Side-chain changes in a minibinder against a DUF6438 domain-containing protein

The site on this Sphingomonadaceae protein, a DUF6438 domain-containing protein, poses a mixed chemical problem. A binder must pair with the exposed backbone of a loop, cover nonpolar side chains, and accommodate both acidic and basic groups on a helical surface. All structures here are models, and whether binding rises or falls is computed, with no measurement to confirm it.

Target sequence: MKKSILAGLFLLGGCVTPESAAPPVEVIEYRTSACFGACPVYHIAVSSDGVVAWEGIQHVATSGRRQFVIQPREWEAFKAALAPYRPTGTQVYGSTPETCSGPIATDAPGVEIRWRDNDRDDYLNAYFGCDLEANRALYQALADAPDRLPLNLYIGR

Starting 64-residue minibinder: MEEIEITPKELKELIEYIRKNGYSVAIDEVSEDGKELNLYILKPDPKGKVPDIIDRIRVRLIEE

Co-folded model of the target and the binder:
């Protein structure tokens, strides 16, 4: 009796490989706030797979929601620029005596940053009017981090 | 540090003038009697990033 090679191939082809687990997606959200002037107000959500969700709110060249893709090196540069300042849990440099231990300037801008991945969810709120002399280097580093991203046509600056 | 003597009304007018010209203020080191304070004047960054402290004034409040 001739053995069917085709029937044997079907039976051997029944191995189920697990679906490849997607790499963990890391998301960094970065939000600017208004000031007493023409401060760009925008939100971005930047994903480790290179997707950026943009929302332009005020004093920006592109209003409303857009989505675009960045290069892996732009993601890594943006993540690396913020990494030294990522808190464990929540850190606030706020606009009240309860959230700021030094002088509080009025009408300054600020940033909110949220890091999310499979293991952690960390948050930094930095009002740049909170103790500016002591915190200038920190605030400058936070404010400069979006320069690692191709945002010039969206911000307009 | 530059020092000035002004009334509380004049301080309010000074702060309003500073803000009208697009700057902001911070107040610190208020004395125990409330009659002396530091006034910091902050210039916004043209790119909307971190403002600069461009002046520091010690204020003594005098009677109206």
């Amino acid at each position: 009796m001739k053995k069917s090679i085709l029937a044997g191939l079907f039976l051997l082809g029944g191995c189920v490989t697990p679906e490849s687990a997607a790499p963990p997606v890391e998301v960094i959200e970065y939000r600017t706030s208004a000031c007493f002037g023409a401060c760009p107000v925008y939100h971005i959500a930047v994903s480790s797979d290179g997707v950026v969700a943009w929302e332009g709110i005020q004093h920006v060249a592109t209003s409303g929601r857009r989505q675009f893709v960045i290069q892996p090196r732009e993601w890594e540069a943006f993540k690396a620029a913020l990494a030294p300042y990522r808190p464990t849990g929540t850190q606030v440099y706020g606009s009240t005596p309860e959230t700021c231990s030094g002088p509080i300037a009025t009408d300054a801008p600020g940033v909110e940053i949220r890091w999310r991945d499979n293991d952690r969810d960390d948050y930094l709120n930095a009002y740049f009017g909170c103790d500016l002399e002591a915190n200038r280097a920190l605030y400058q580093a936070l404010a400069d981090a979006p320069d690692r991203l191709p945002l010039n046509l969206y911000i307009g600056r | 540090m530059e020092e000035i003597e002004i009334t509380p009304k004049e301080l309010k007018e000074l702060i309003e003038y500073i803000r009208k010209n697009g700057y902001s203020v911070a107040i610190d080191e208020v004395s125990e009697d409330g009659k002396e304070l530091n006034l910091y004047i902050l210039k916004p960054d043209p790119k909307g990033k971190v403002p600069d402290i461009i002046d520091r004034i010690r204020v003594r409040l005098i009677e109206e």

At the start, the binder's second strand lies along the target's Pro103–Asp107 loop, with a backbone hydrogen bond from binder Val25 to target Thr106. A binder loop and the fourth strand meet the helical surface. Each step mutates the running best, initially this design, and is judged against it. Mutated residues always belong to the binder.

Step 1. Ser24→His and Ala26→Ser change the second strand, where Ser24 hydrogen-bonds to the backbone of target Thr106 and Ala26 rests on target Ala105. The pair is predicted to impair binding and is dropped. His24 bonds to the target's Asp107 backbone and touches Ala108, while Ser26 bonds to its Ile104 backbone, but binder Tyr40 loses target Pro103. The new bonds may come at the cost of fit along the loop.

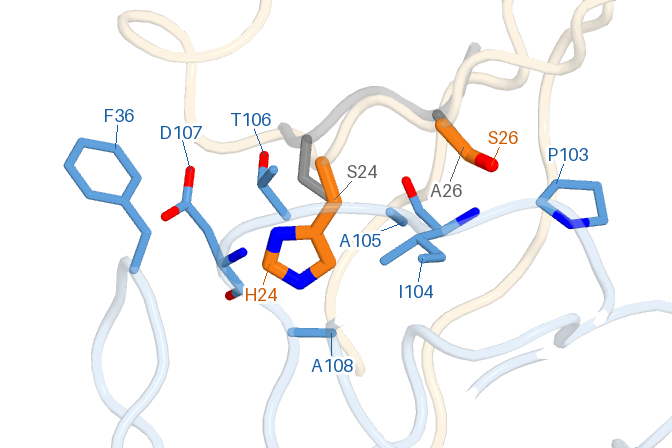
Ser24→His and Ala26→Ser beside target Pro103–Ala108, with old side chains gray, new ones orange and target residues blue. Here and below, any dashes link polar atoms that lie close in one sampled model; the description keeps to bonds found in a majority of the models.

Step 2. Pro46→Arg replaces a loop residue whose backbone hydrogen-bonds to target Arg157. The mutation is predicted to impair binding severely, and Pro46 stays. The variant has no reliable placement on the target. Proline may hold the loop in shape, and arginine also brings a like charge toward Arg157.

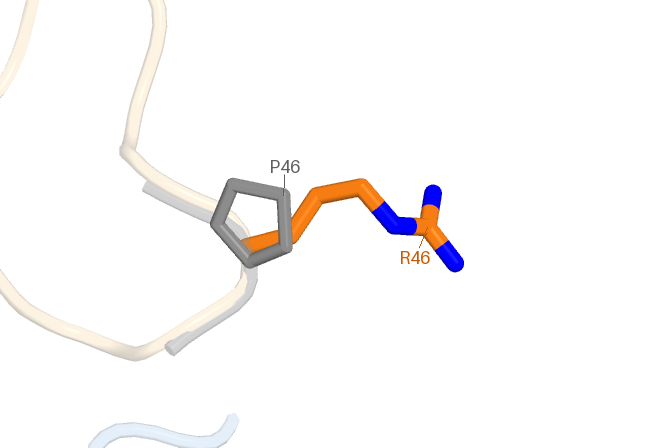
Pro46→Arg, with no target residue near enough to draw.

Step 3. Lys49→His comes with Val50→Ala. Lys49 lies against target Ala143 and forms salt bridges with Asp144 and Asp147, while Val50 nestles among target Phe128, Tyr139 and Gln140. Predicted binding is greatly impaired, so both are discarded. No convincing complex emerges. Histidine is shorter than lysine and mostly neutral, and alanine covers less surface than valine, so either could be responsible.

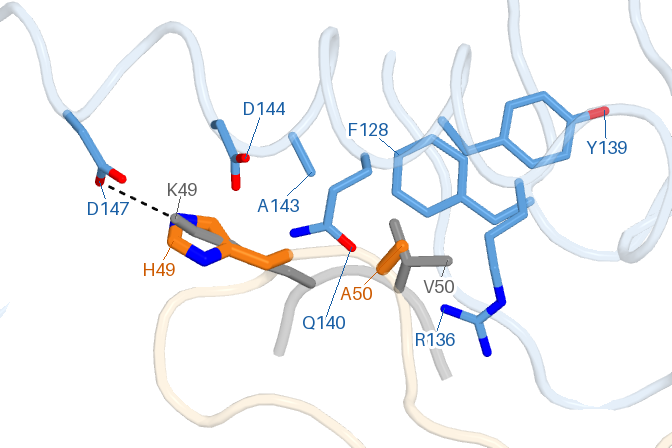
Lys49→His and Val50→Ala with target Phe128, Tyr139, Gln140, Ala143, Asp144 and Asp147.

Step 4. Ala26→Ser, at the contact with target Ala105, is combined with Val50→Ile, at the contact with target Phe128, Tyr139 and Gln140. Together they are predicted to impair binding sharply, and neither is kept. The binder's position becomes uncertain. Ser26 allowed a defined complex in step 1, which suggests that isoleucine's extra carbon crowds its site, though Ile50 is not tested alone.

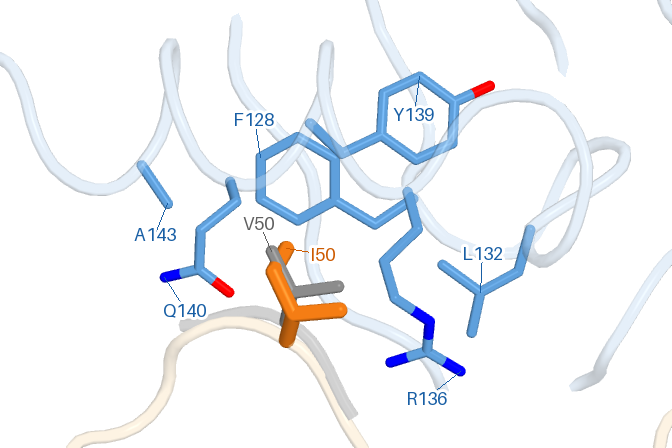
Val50→Ile near target Phe128, Tyr139 and Gln140.

Step 5. Val50→Ala now stands alone, trimming the side chain that meets target Phe128, Tyr139 and Gln140. It too is predicted to impair binding severely and is rejected. The model offers no dependable binding mode. Valine's methyl groups probably fill space beside the aromatic rings, and their removal could by itself account for step 3.

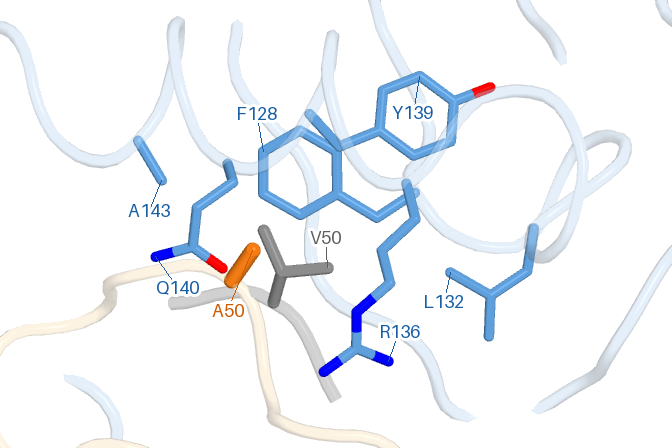
Val50→Ala among target Phe128, Leu132, Tyr139 and Gln140.

Step 6. Arg19→His and Arg56→Met replace residues that form salt bridges with target Asp107 and Glu133, respectively. This combination is predicted to impair binding, leaving the running best unchanged. His19, in the binder's helix, only grazes target Phe36 and Thr106, and Met56, in the fourth strand, finds no lasting partner. Lost charge pairing is a likely cause, but the cost cannot be divided between the positions.

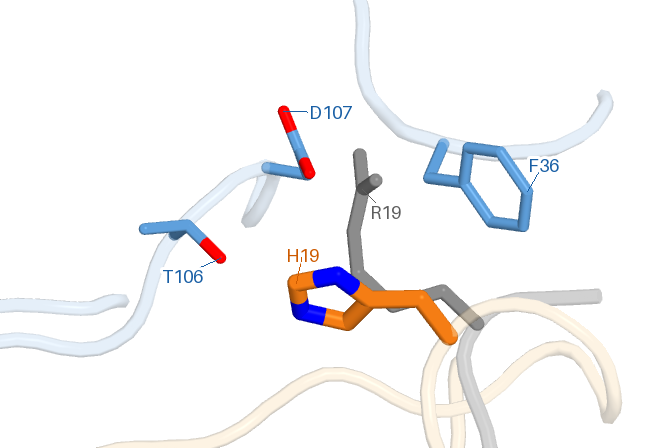
Arg19→His near target Phe36, Thr106 and Asp107.

Step 7. Leu42→Lys alters a third-strand residue that touches both target Ala105 and Leu132, linking the loop and the helical surface. A large impairment of binding is predicted, and leucine is retained. The variant cannot be placed with confidence. Burying a charged amino group between nonpolar side chains is probably too costly.

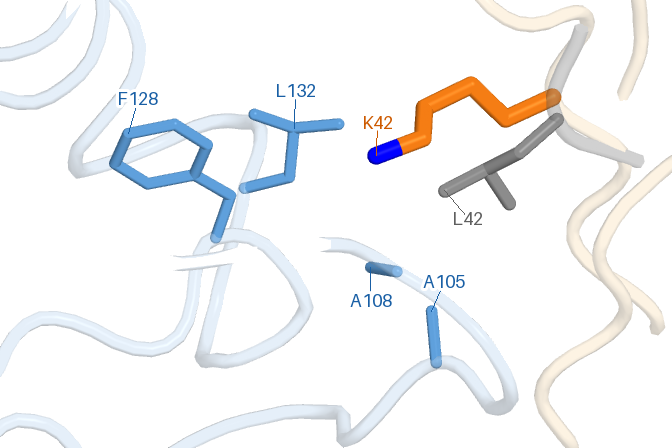
Leu42→Lys, overlaid on the earlier design's pose, with target Ala105, Phe128 and Leu132.

Step 8. Ile27→Ser changes a second-strand residue that only brushes target Pro103 and Ile104. The mutation is predicted to leave binding about the same and is not adopted. Ser27 remains just as marginal. Binder Ala26 gains contact with those target residues, while the Arg19 salt bridge, the Val25 backbone bond and the Leu42 contact with target Ala105 disappear. The gains and losses may roughly cancel.

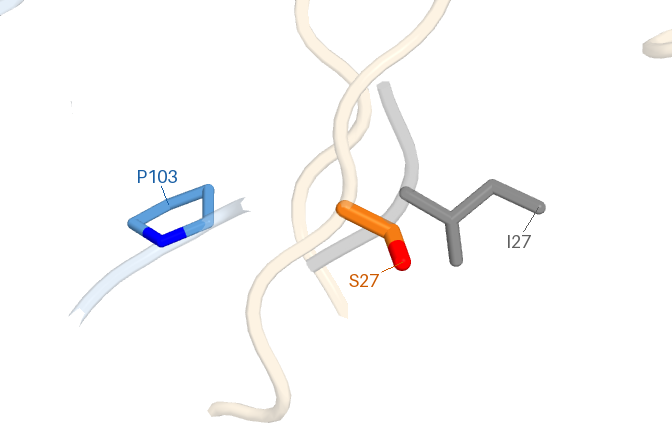
Ile27→Ser beside target Pro103.

Step 9. Arg19→Gln puts a neutral amide in place of the group that pairs with target Asp107. Predicted binding is essentially unchanged, and the running best keeps arginine. Gln19 makes only glancing contact with target Phe36 and Thr106. The salt bridge thus seems dispensable, which points tentatively to Arg56→Met, or to histidine itself, as the trouble in step 6.

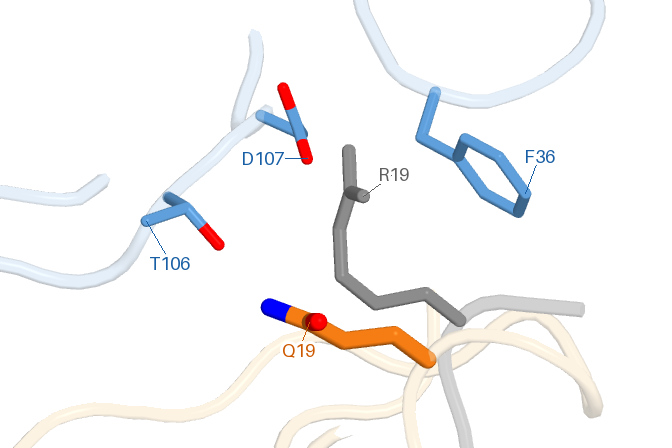
Arg19→Gln with target Phe36, Thr106 and Asp107.

Step 10. Ala26→Lys puts a long, charged side chain where a methyl group meets target Ala105. It is predicted to impair binding greatly and is set aside. No trustworthy arrangement of the chains results. The strand probably runs too close to the target loop to leave room for lysine.

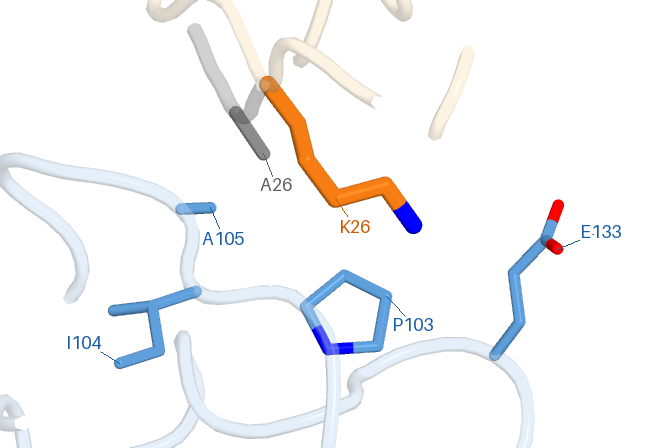
Ala26→Lys near target Pro103, Ile104, Ala105 and Glu133.

Step 11. Lys49→Leu replaces the residue that crosses target Ala143 to reach Asp144 and Asp147. The prediction is that binding is severely impaired, so Lys49 remains. The complex is no longer well defined. Leucine offers nonpolar surface but nothing to pair with the aspartates, suggesting that charge and reach matter here.

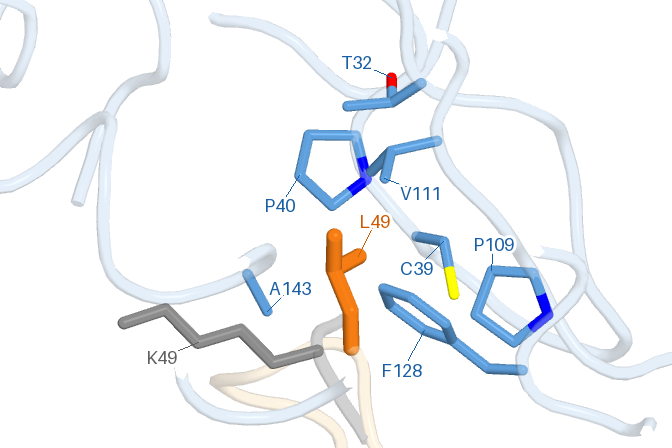
Lys49→Leu with target residues including Pro40, Phe128 and Ala143.

Step 12. Val50→Glu introduces a carboxylate at the contact with target Phe128, Tyr139 and Gln140. Glutamate is predicted to impair binding sharply and is not carried forward. Again the binder lacks a credible position. Shedding water from a charge beside aromatic rings is expensive, and the Val50 variants together suggest a snug, largely nonpolar site.

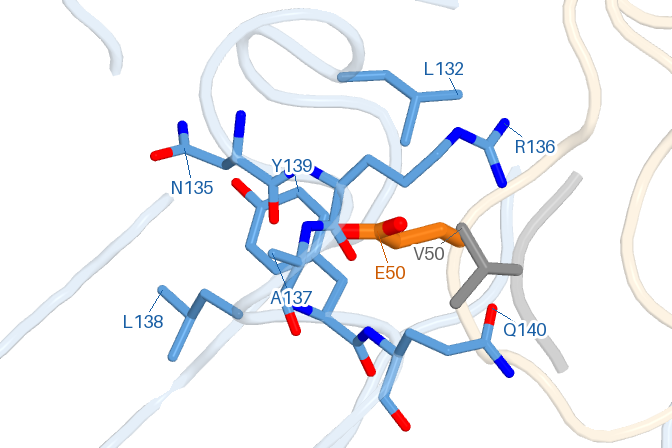
Val50→Glu, overlaid on the earlier design's pose, near target Leu132, Arg136, Tyr139 and Gln140.

Step 13. Arg19→Ile swaps the partner of target Asp107 for a branched hydrocarbon. This is predicted to impair binding, and it is dropped. Ile19 settles against target Phe36, while binder Tyr40 loses target Pro103. Since glutamine gives up the salt bridge without evident cost, the penalty more likely reflects isoleucine's shape or lack of polarity, perhaps through a shift of the binder.

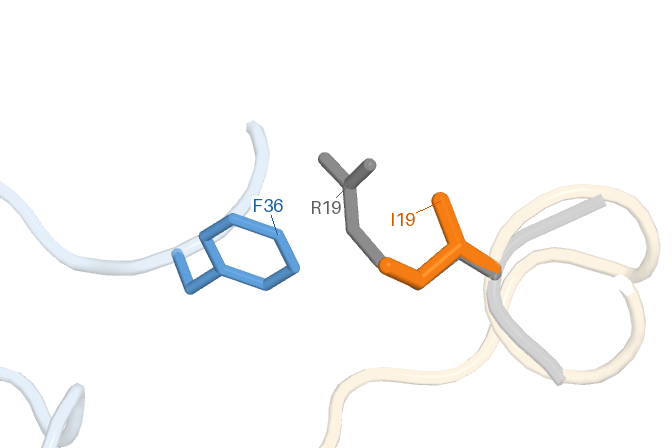
Arg19→Ile beside target Phe36, with the old binder overlaid on the new pose.

Step 14. Tyr23→Thr and Pro51→Leu change separate loops. Tyr23 skims target Phe36, whereas Pro51 touches target Leu132 and hydrogen-bonds through its backbone to Arg136. The pair is predicted to impair binding severely and is discarded. The variant's placement is unresolved. Losing proline's rigidity next to Val50 is a plausible cause, but Thr23 cannot be ruled out.

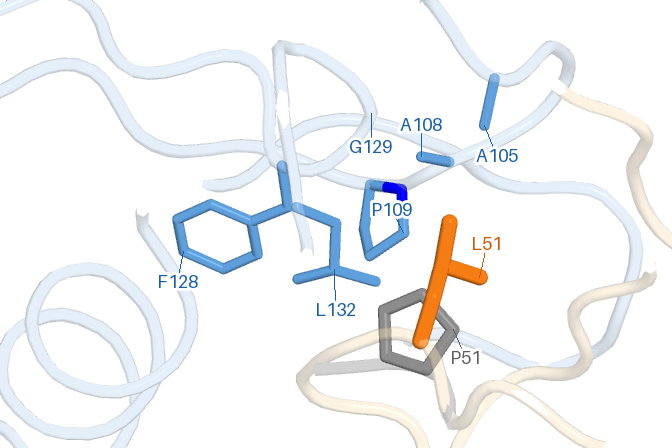
Pro51→Leu near target Ala105, Pro109, Phe128 and Leu132.

Step 15. Ile27→Arg places a long, basic side chain at the position that lightly touches target Pro103 and Ile104. The mutation is predicted to improve binding, and the variant becomes the running best. Arg27 itself still makes little contact, but binder Ala26 now also meets target Pro103. The benefit may be indirect, through the seating of the strand. Ser27 produced that contact too, but lost others that Arg27 preserves.

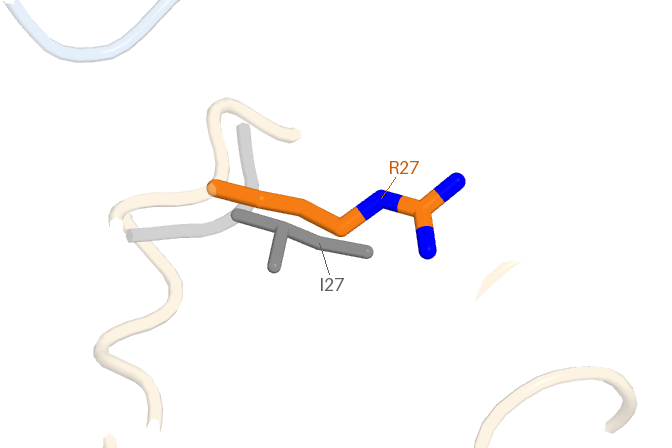
Ile27→Arg, with no target residue within drawing range.

Step 16. Lys47→Glu and Val50→Glu are made in the Arg27 design. Lys47 is in faint contact with target Pro40 and Arg157, and Val50 sits against target Phe128, Tyr139 and Gln140. Binding is predicted to be greatly impaired, and neither mutation stays. No reliable complex is modelled. Glu50 alone was similarly damaging in step 12, so little can be learned about Glu47.

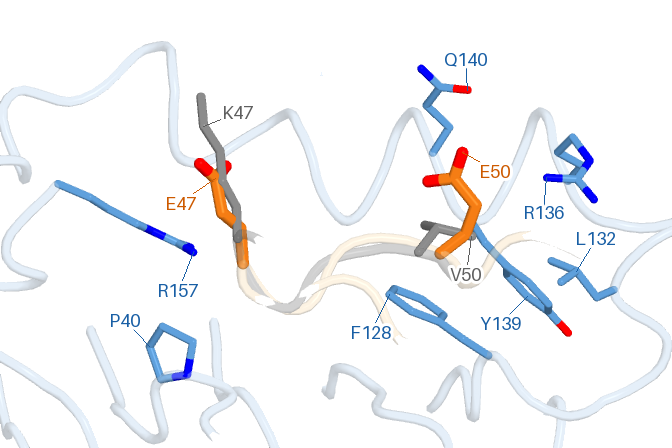
Val50→Glu and Lys47→Glu with target Pro40, Phe128, Tyr139, Gln140 and Arg157.

Step 17. Glu29→Pro and Val30→Lys change the end of the second strand and the following loop, where neither residue keeps contact with the target. The pair is predicted to improve binding and joins Arg27 in the running best. The new residues also stay clear of the target, so contacts do not explain the gain. Proline may stiffen the backbone, or the added positive charge may suit an acidic site, but neither mutation is isolated.

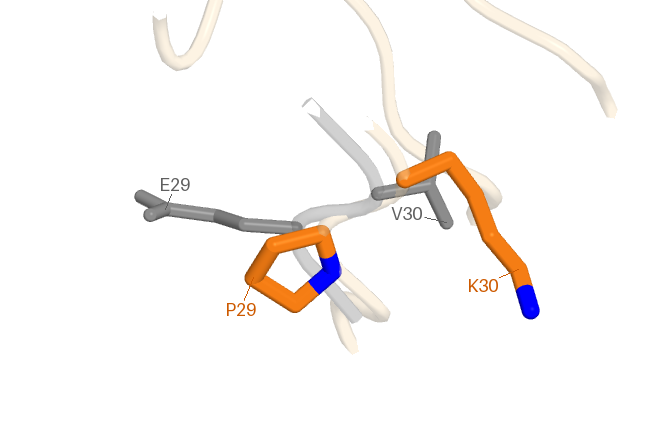
Glu29→Pro and Val30→Lys, with no target residue close enough to show.

Step 18. Leu42→Met puts an unbranched, flexible side chain at the contact with target Ala105 and Leu132. Methionine is predicted to impair binding and is not kept. Met42 touches the same partners, but binder Ser24 loses its hydrogen bond to the target's Thr106 backbone. Set beside Lys42, this suggests that nonpolar character preserves the complex, while leucine's shape seats it better.

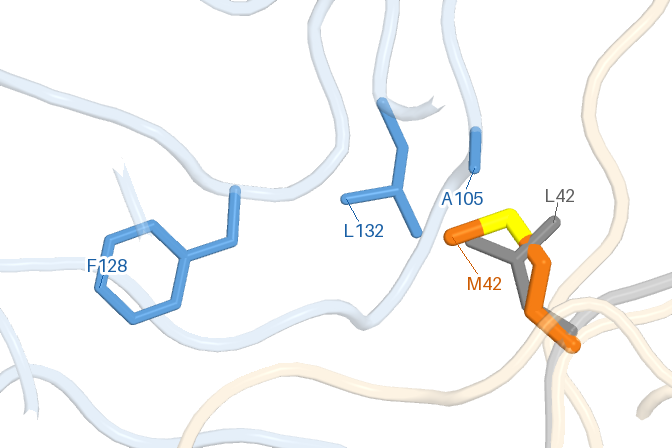
Leu42→Met with target Ala105, Phe128 and Leu132.

The best design overall comes from step 17 and carries Ile27→Arg, Glu29→Pro and Val30→Lys. It is predicted to bind far better than the start, with a confidently modelled interface. Binder Arg19 now also hydrogen-bonds to target Thr106, and Lys47 lies against target Arg157, while the Pro46 hydrogen bond and the Pro51 contact with target Leu132 no longer appear.

Final sequence: MEEIEITPKELKELIEYIRKNGYSVARDPKSEDGKELNLYILKPDPKGKVPDIIDRIRVRLIEE

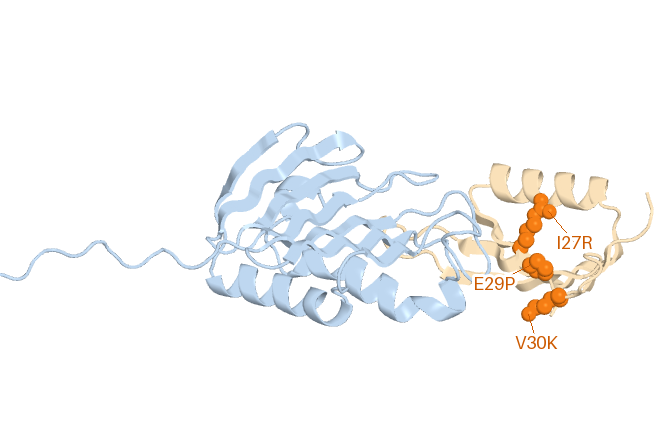
The final complex, with the target pale blue, the binder pale orange and side chains that differ from the start as orange spheres.

Along the target loop, the predictions favor a close-lying binder strand, with Ser24 and Val25 bonding to the Thr106 backbone and a small Ala26 against Pro103 and Ala105. They favor branched, nonpolar Leu42 between target Ala105 and Leu132, compact Val50 against Phe128 and Tyr139, and positively charged Lys49 facing Asp144 and Asp147. Binder Pro46 appears worth keeping. With less direct evidence, so do Pro51 and the salt bridges from Asp52 and Arg56 to target Arg136 and Glu133. Binder position 19 accepts a long polar side chain, charged or neutral.

The predictions disfavor charge at binder positions 42 and 50, a long side chain at 26, a smaller one at 50, a neutral one at 49 and isoleucine at 19. The predicted gains come from leaving the central contacts in place and changing positions 27, 29 and 30, which have little or no contact with the target.